# Mutating a minibinder against a spider protein

The target is an endonuclease/exonuclease/phosphatase domain-containing protein from Araneus ventricosus.

Target sequence: MALKIVSWNCHGLQTQKEDIESIINKFQPICLGLQETYLKPHLSAKFKNYITQRNDFQHGSRASGGVACLTSWQMPSKPILLNTQLQADAIQIQLGSRITVCYLYLPPRDHIEQRHLDELIRQLPSPFFLQGDLNGHNSLG

Starting binder: RDRRILSETRRSPTEVDYRIAPPDPDDPDEADRPVVLLIELGGRTILAVIGPPADPNAPPPRVRFTDLSAEAPPGVTLLEVEQ

Co-folded model of the target and the binder:
Amino acid sequence: MALKIVSWNCHGLQTQKEDIESIINKFQPICLGLQETYLKPHLSAKFKNYITQRNDFQHGSRASGGVACLTSWQMPSKPILLNTQLQADAIQIQLGSRITVCYLYLPPRDHIEQRHLDELIRQLPSPFFLQGDLNGHNSLG
Amino acid sequence: RDRRILSETRRSPTEVDYRIAPPDPDDPDEADRPVVLLIELGGRTILAVIGPPADPNAPPPRVRFTDLSAEAPPGVTLLEVEQ
Repeated sequence: MALKIVSWNCHGLQTQKEDIESIINKFQPICLGLQETYLKPHLSAKFKNYITQRNDFQHGSRASGGVACLTSWQMPSKPILLNTQLQADAIQIQLGSRITVCYLYLPPRDHIEQRHLDELIRQLPSPFFLQGDLNGHNSLG
Repeated sequence: RDRRILSETRRSPTEVDYRIAPPDPDDPDEADRPVVLLIELGGRTILAVIGPPADPNAPPPRVRFTDLSAEAPPGVTLLEVEQ
């Protein structure tokens, strides 16, 4: 069984909306993880035939980073509520069997403590797959 | 570095296979421990964490990661994961 996982650091979801729609139309992914969404709470993030789960982050009065997970309407899905300081989204989907997918955004040059990653992982119902891009500059410790 | 990683076979710059051992029956903590992979694909380092299987008696999975990002716009990571 093959699972196509799309992850994209979009540098502003609203600015990239047409490109996101193009990716959806071309690849029809089961789920799509977006990073650096830069969404303020009132801004819309809706895509046809997809359910949007979002975690917005702020630094002072500005949007700072942010993640979203788009999941196809065609599958039963359940968002996983995370209690974490990490920028992450998780969704449980029925794809023949139940699987939890977690997208983790690791900002460049951030120090990521192992205990925070362990705390995130403990919240994921098994079986799960977590994916993150280390960008070559992240540290784990 | 995880001892459950029996093999890593790089088929191309964009495709890698892993064979992952079942949990050690003599280590009760291993059944719940995820496998952590740091995967070099397409010039990127990808963190993948694979949680315990739903059926502990299933055959050990072969897990293949294929980077299909060349088929996507620049900056998009498209991975295919096979079991």

All structures and outcomes here are computed predictions, not laboratory measurements.

## Step 1: I50→V, F65→Y and E80→R

Binder strand residues I50 and F65 rest against target F129, and E80 meets target A2. The predicted binding outlook for these mutations is likely negative, so the starting design remains the running best.

Y65 and R80 keep their partners, but V50 only grazes target F128 and F129. Shortening this side chain may loosen the hydrophobic packing, although its effect is not isolated.

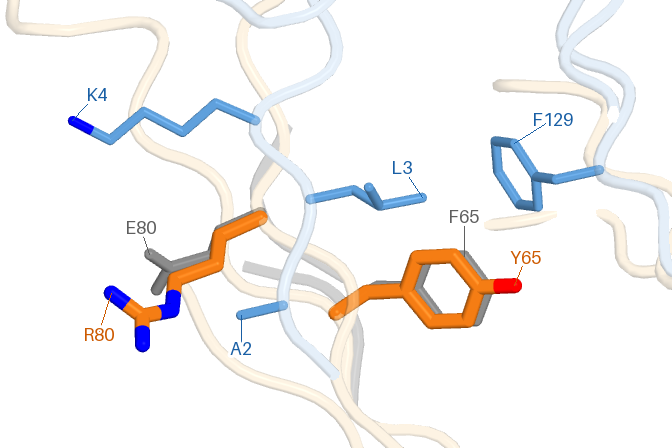
E80→R and F65→Y with target A2, K4 and F129, showing old side chains in gray, new ones in orange and target residues in blue. Each close-up shows one of several predicted models, with close polar atoms joined by dashes; the text counts only contacts that most of the models share.

## Step 2: G51→Y

Binder G51, in the loop after strand 4, forms a backbone hydrogen bond with target F128. The tyrosine variant is predicted to be a weaker hit than the running best.

Y51 touches target S126 and F128, but the hydrogen bond disappears, as do those from binder T45 and L47 to target L134 and G132. The ring probably disturbs pairing along the strand.

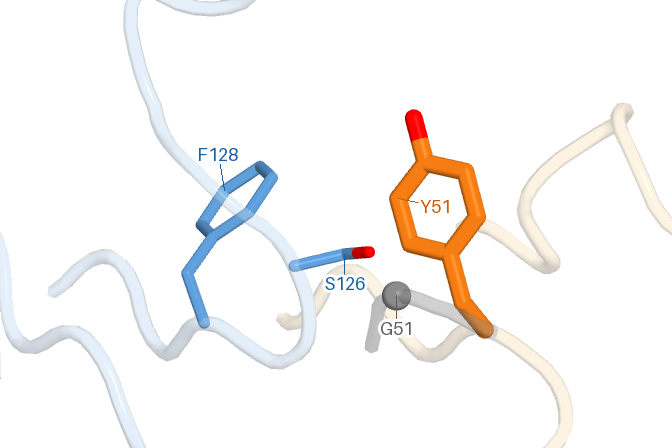
G51→Y with target S126 and F128, the old binder overlaid on the new pose.

## Step 3: G51→W

Tryptophan now replaces the same glycine opposite target F128. In the model, this variant performs worse than the running best.

W51 reaches target I121 as well as S126 and F128, yet the same backbone bonds break. Added side-chain contact seems a poor exchange for strand pairing.

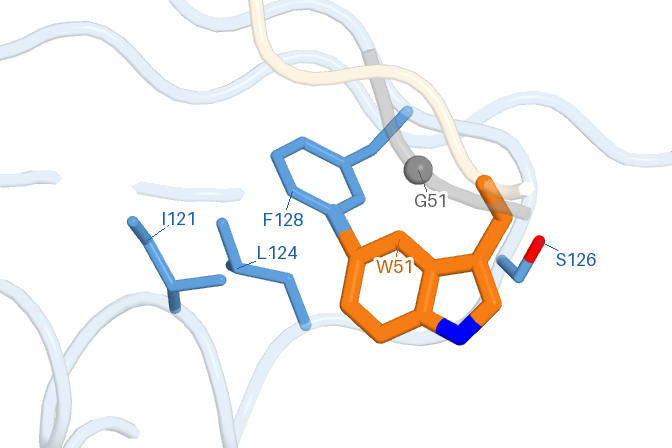
G51→W with target I121, L124, S126 and F128.

## Step 4: V76→F

Binder V76, on strand 6, lies against target W8 and I23. The computed binding outlook is strongly positive, and this variant becomes the running best.

F76 keeps both partners and adds target V6, while binder L68 gains contact with target F27. The larger ring plausibly fills this hydrophobic patch better, outweighing some packing lost along binder strand 4.

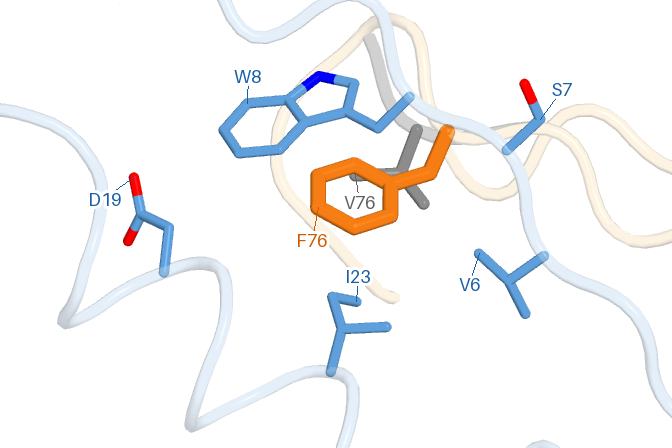
V76→F with target V6, W8 and I23.

## Step 5: R44→I, V49→I and V81→G

Binder R44 forms a salt bridge with target D133. V49 pairs with the backbone of target L130, and V81 pairs with target L3 while touching F129. The mutant is predicted to be a far weaker hit than the running best.

The model cannot place this binder reliably, so its contacts are unknown. Removing the charge at 44 and putting flexible glycine in a strand are both plausible causes.

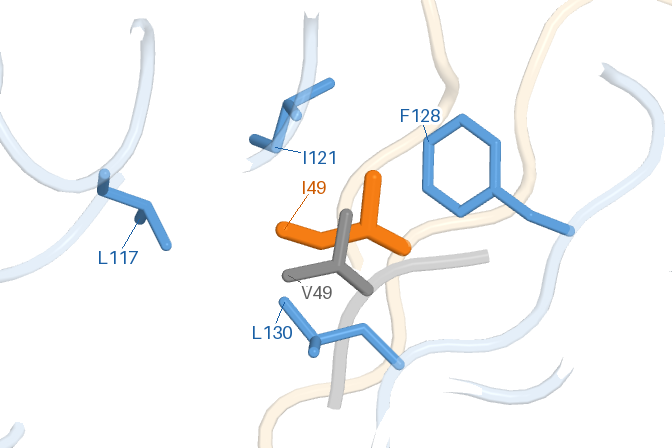
V49→I with target L117, I121, F128 and L130.

## Step 6: G51→V, F76→I and L79→V

Binder G51 bonds to target F128, F76 covers target V6, W8 and I23, and L79 on strand 6 touches target I5 and F129. The modelled variant performs far worse than the running best.

The binder shifts. V51 loses the backbone bond, I76 no longer reaches target V6, and V79 retains only its backbone bond to target I5. Crowding at 51 and thinner packing along strand 6 may both contribute.

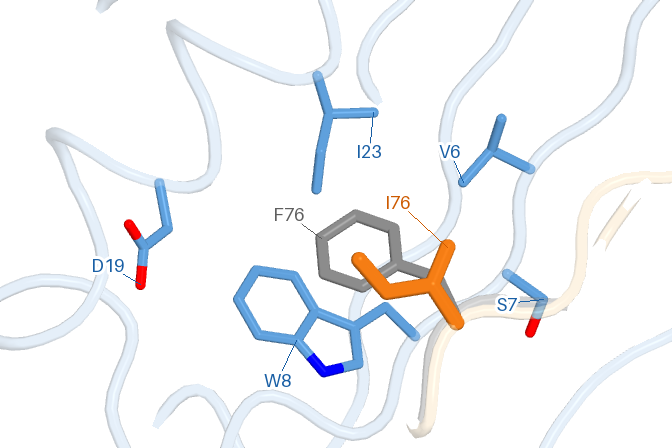
F76→I with target V6, W8 and I23.

## Step 7: P52→S, L68→V and V81→R

Binder loop residues P52 and L68 touch target S126 and F27 respectively, and V81 touches target F129. The predicted binding outlook is strongly negative.

S52 makes only glancing contact, while V68 keeps its partner. R81 preserves the backbone pairing but brings a charged side chain against hydrophobic target L3 and F129. That mismatch may be costly, as may the loss of proline's stiffness.

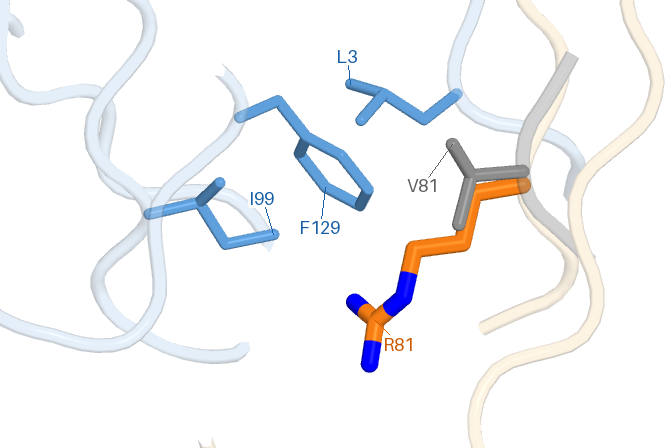
V81→R with target L3, I99 and F129.

## Step 8: T9→V, P61→L and F76→V

Binder T9 on strand 1 and P61 on strand 5 lack persistent target contacts, while F76 covers target V6, W8 and I23. This binder is predicted to be a stronger hit than the running best and replaces it.

L61 now reaches target F129, V9 makes no lasting contact, and V76 gives up target V6. Leucine adds hydrophobic surface and restores a backbone NH, and valine generally suits strands. Either could offset the lost ring, but the credit cannot be assigned.

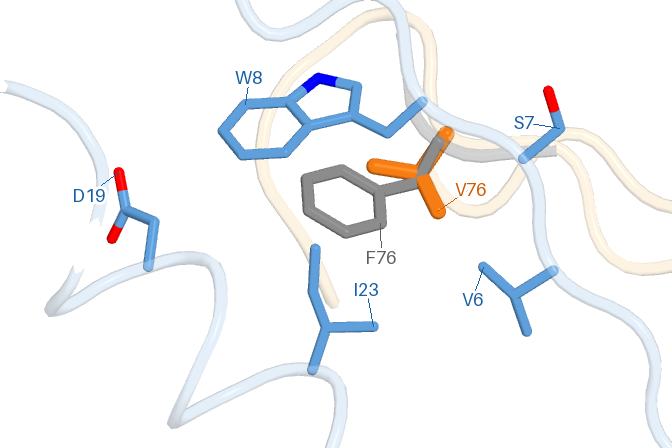
F76→V with target V6, W8 and I23.

## Step 9: E82→Y

Binder E82, near the chain's end, touches target A2. The variant is expected to perform on par with the running best and is not kept.

Y82 meets the same alanine, which probably offers a ring little extra surface.

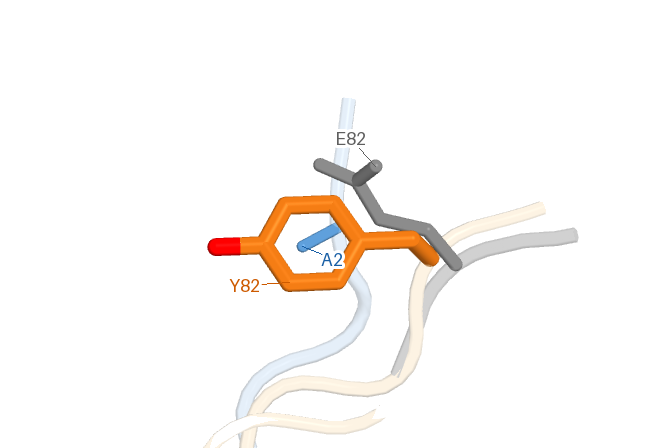
E82→Y with target A2.

## Step 10: V49→I, E71→P and V81→E

Binder V49 sits among target I121, F128 and L130, loop residue E71 bonds through its backbone to target K26, and V81 touches target F129. The computed binding outlook is likely negative.

I49 adds target L117, and P71 keeps the bond. E81 lies against target L3 and F129, as arginine did. Charge of either sign may be unwelcome there, although neither is tested alone.

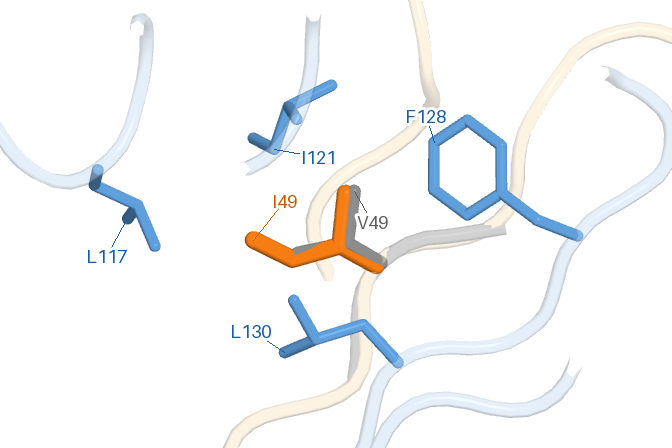
V49→I with target L117, I121, F128 and L130.

## Step 11: P74→K

The backbone of binder loop residue P74 hydrogen-bonds to target W8. The lysine variant is a comparable hit in the prediction, so the running best stands.

K74 keeps the bond, which presumably depends little on the side chain.

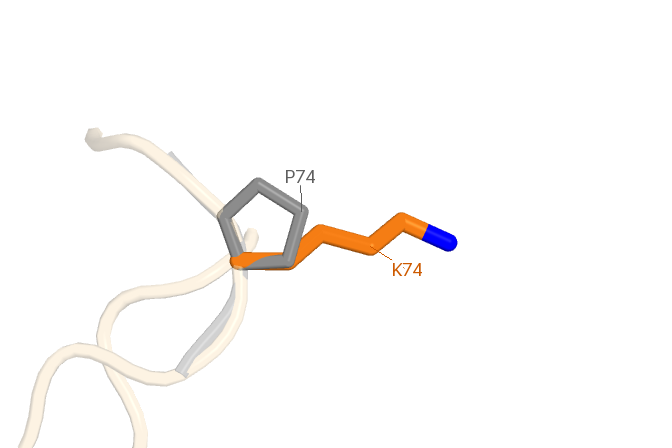
P74→K, with no target residue near enough to draw.

## Step 12: G51→A

This mutation adds a methyl group where binder G51 pairs with target F128. The modelled variant performs on par with the running best, and glycine stays.

A51 touches target F128 and preserves the backbone bond that tyrosine, tryptophan and the valine-containing variant lose. The position appears to have room for a small side chain only.

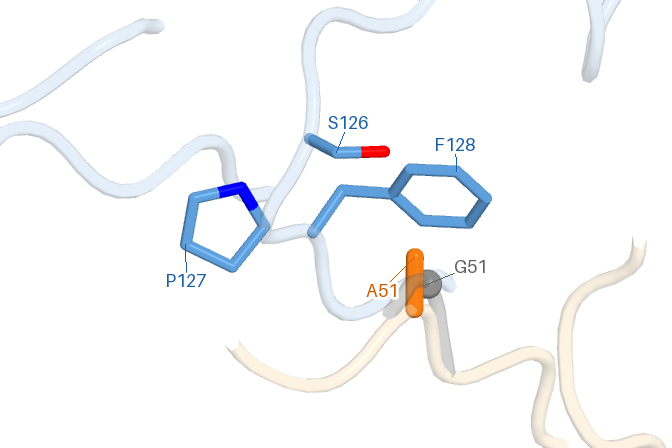
G51→A with target S126, P127 and F128.

## Step 13: P53→Y

Binder loop residue P53 just brushes target P127. The predicted binding outlook is likely neutral, and the mutation is left behind.

Y53 makes fuller contact with that proline, but packing between these loops apparently contributes little.

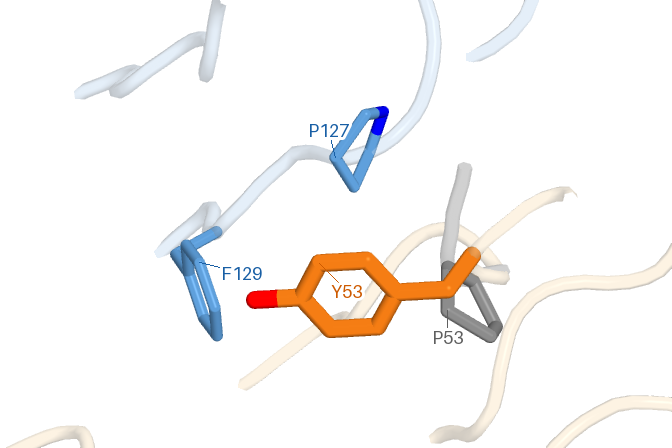
P53→Y with target P127 and F129.

## Step 14: T45→E, L47→I and V63→I

Binder T45 and L47 pair with the backbones of target L134 and G132, while V63 on strand 5 skims target F129. The mutant is computed to be a comparable hit to the running best, which stands.

Both backbone bonds and the salt bridge to target D133 vanish. I47 touches target L134, G136 and L140, and I63 settles against target F129, so gains may balance losses.

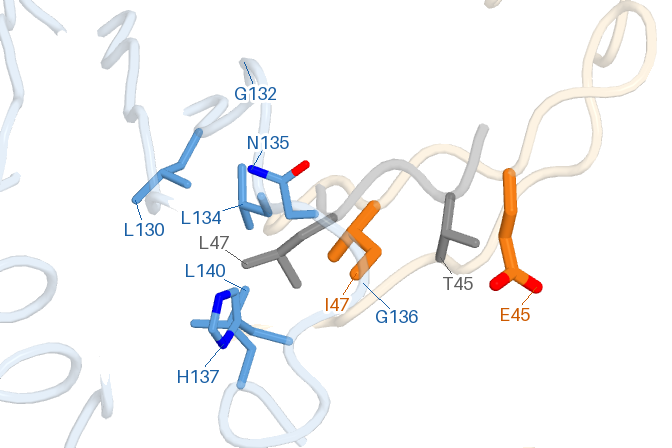
L47→I and T45→E with target G132, L134, G136 and L140.

## Step 15: V49→P

Binder V49 contacts target I121, F128 and L130 from within strand 4. The variant is predicted to perform on par with the running best and is not adopted.

P49 still touches and bonds to target L130, presumably through its carbonyl, since proline has no backbone NH. Its other packing is lost, as is the bond from binder T45 to target L134. New contacts, including binder V63 with target F129, may compensate.

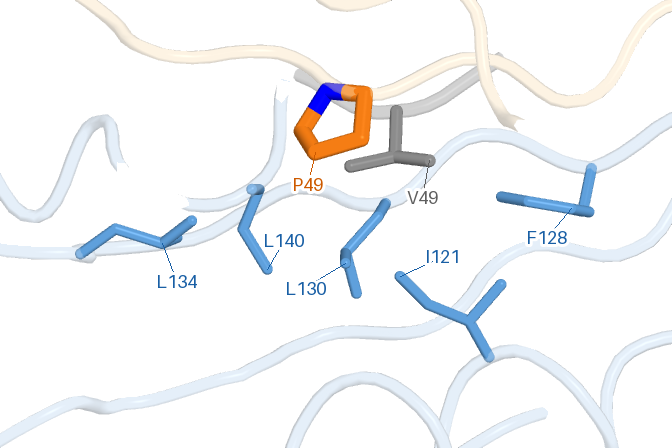
V49→P with target I121, F128, L130 and L134.

## Step 16: L47→Y, I50→V and P53→W

Binder L47 touches target L134, I50 touches target F129, and P53 grazes target P127. The modelled binding outlook is likely neutral, leaving the running best unchanged.

Y47 adds target L117, L130 and G141, perhaps offsetting a lost salt bridge to target D133. W53 gains nothing. V50 still meets target F129, so the loosening in step 1 seems to depend on context.

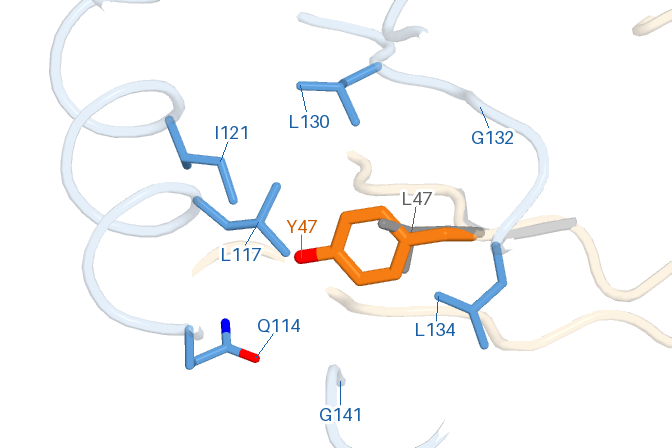
L47→Y with target L117, L130, L134 and G141.

## Step 17: L68→V

Binder L68 leans on F27 in a target helix. The valine variant is predicted to be a comparable hit to the running best and is not kept.

V68 holds that contact, although binder E71 loses its bond to target K26. This suggests that the large drop in step 7 owes more to P52→S or V81→R.

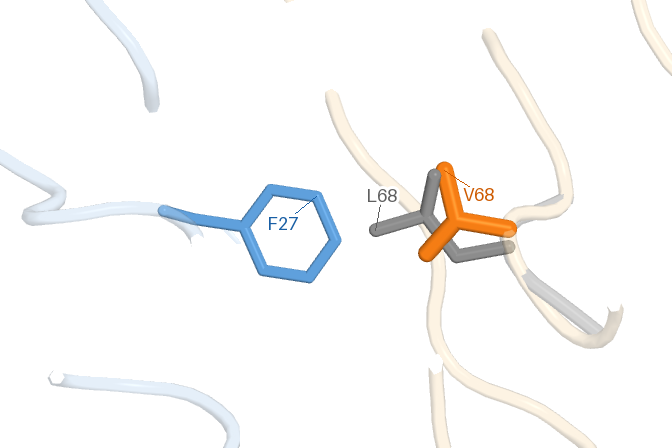
L68→V with target F27.

## What the target wants from a binder

The best design comes from step 8 and is predicted to bind far better than the start, with a confidently modelled interface. Because position 76 reverts to valine, it differs only by T9→V and P61→L.

Final binder: RDRRILSEVRRSPTEVDYRIAPPDPDDPDEADRPVVLLIELGGRTILAVIGPPADPNAPPLRVRFTDLSAEAPPGVTLLEVEQ

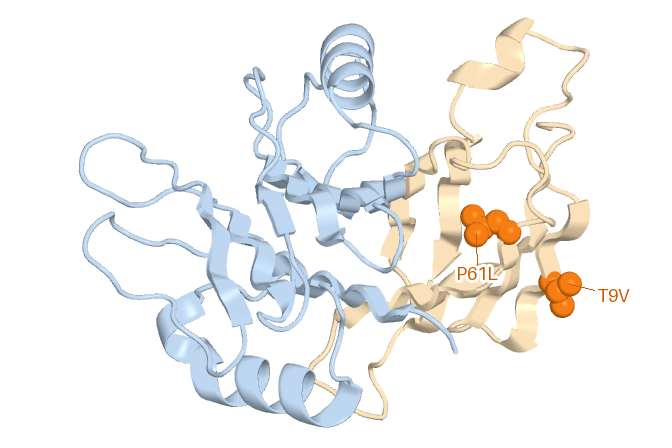
The final complex, with the target pale blue, the binder pale orange and the side chains from T9→V and P61→L as orange spheres.

The predictions favor backbone pairing of binder residues 45–51 with target 128–134, and of binder 77–81 with target 3–7. They also favor hydrophobic side chains around target F129, supplied by binder positions 50, 61, 79 and 81. Binder position 76 suits a hydrophobic residue against target W8 and I23. Phenylalanine gives a large predicted gain there by itself but is untested alongside V9 and L61.

Binder position 51 does best with glycine or alanine, while 49, 53, 68, 74 and 82 tolerate the single mutations tried without gaining from them. The predictions argue against bulk at 51 and, less certainly because those mutations come in groups, against charge or glycine at 81.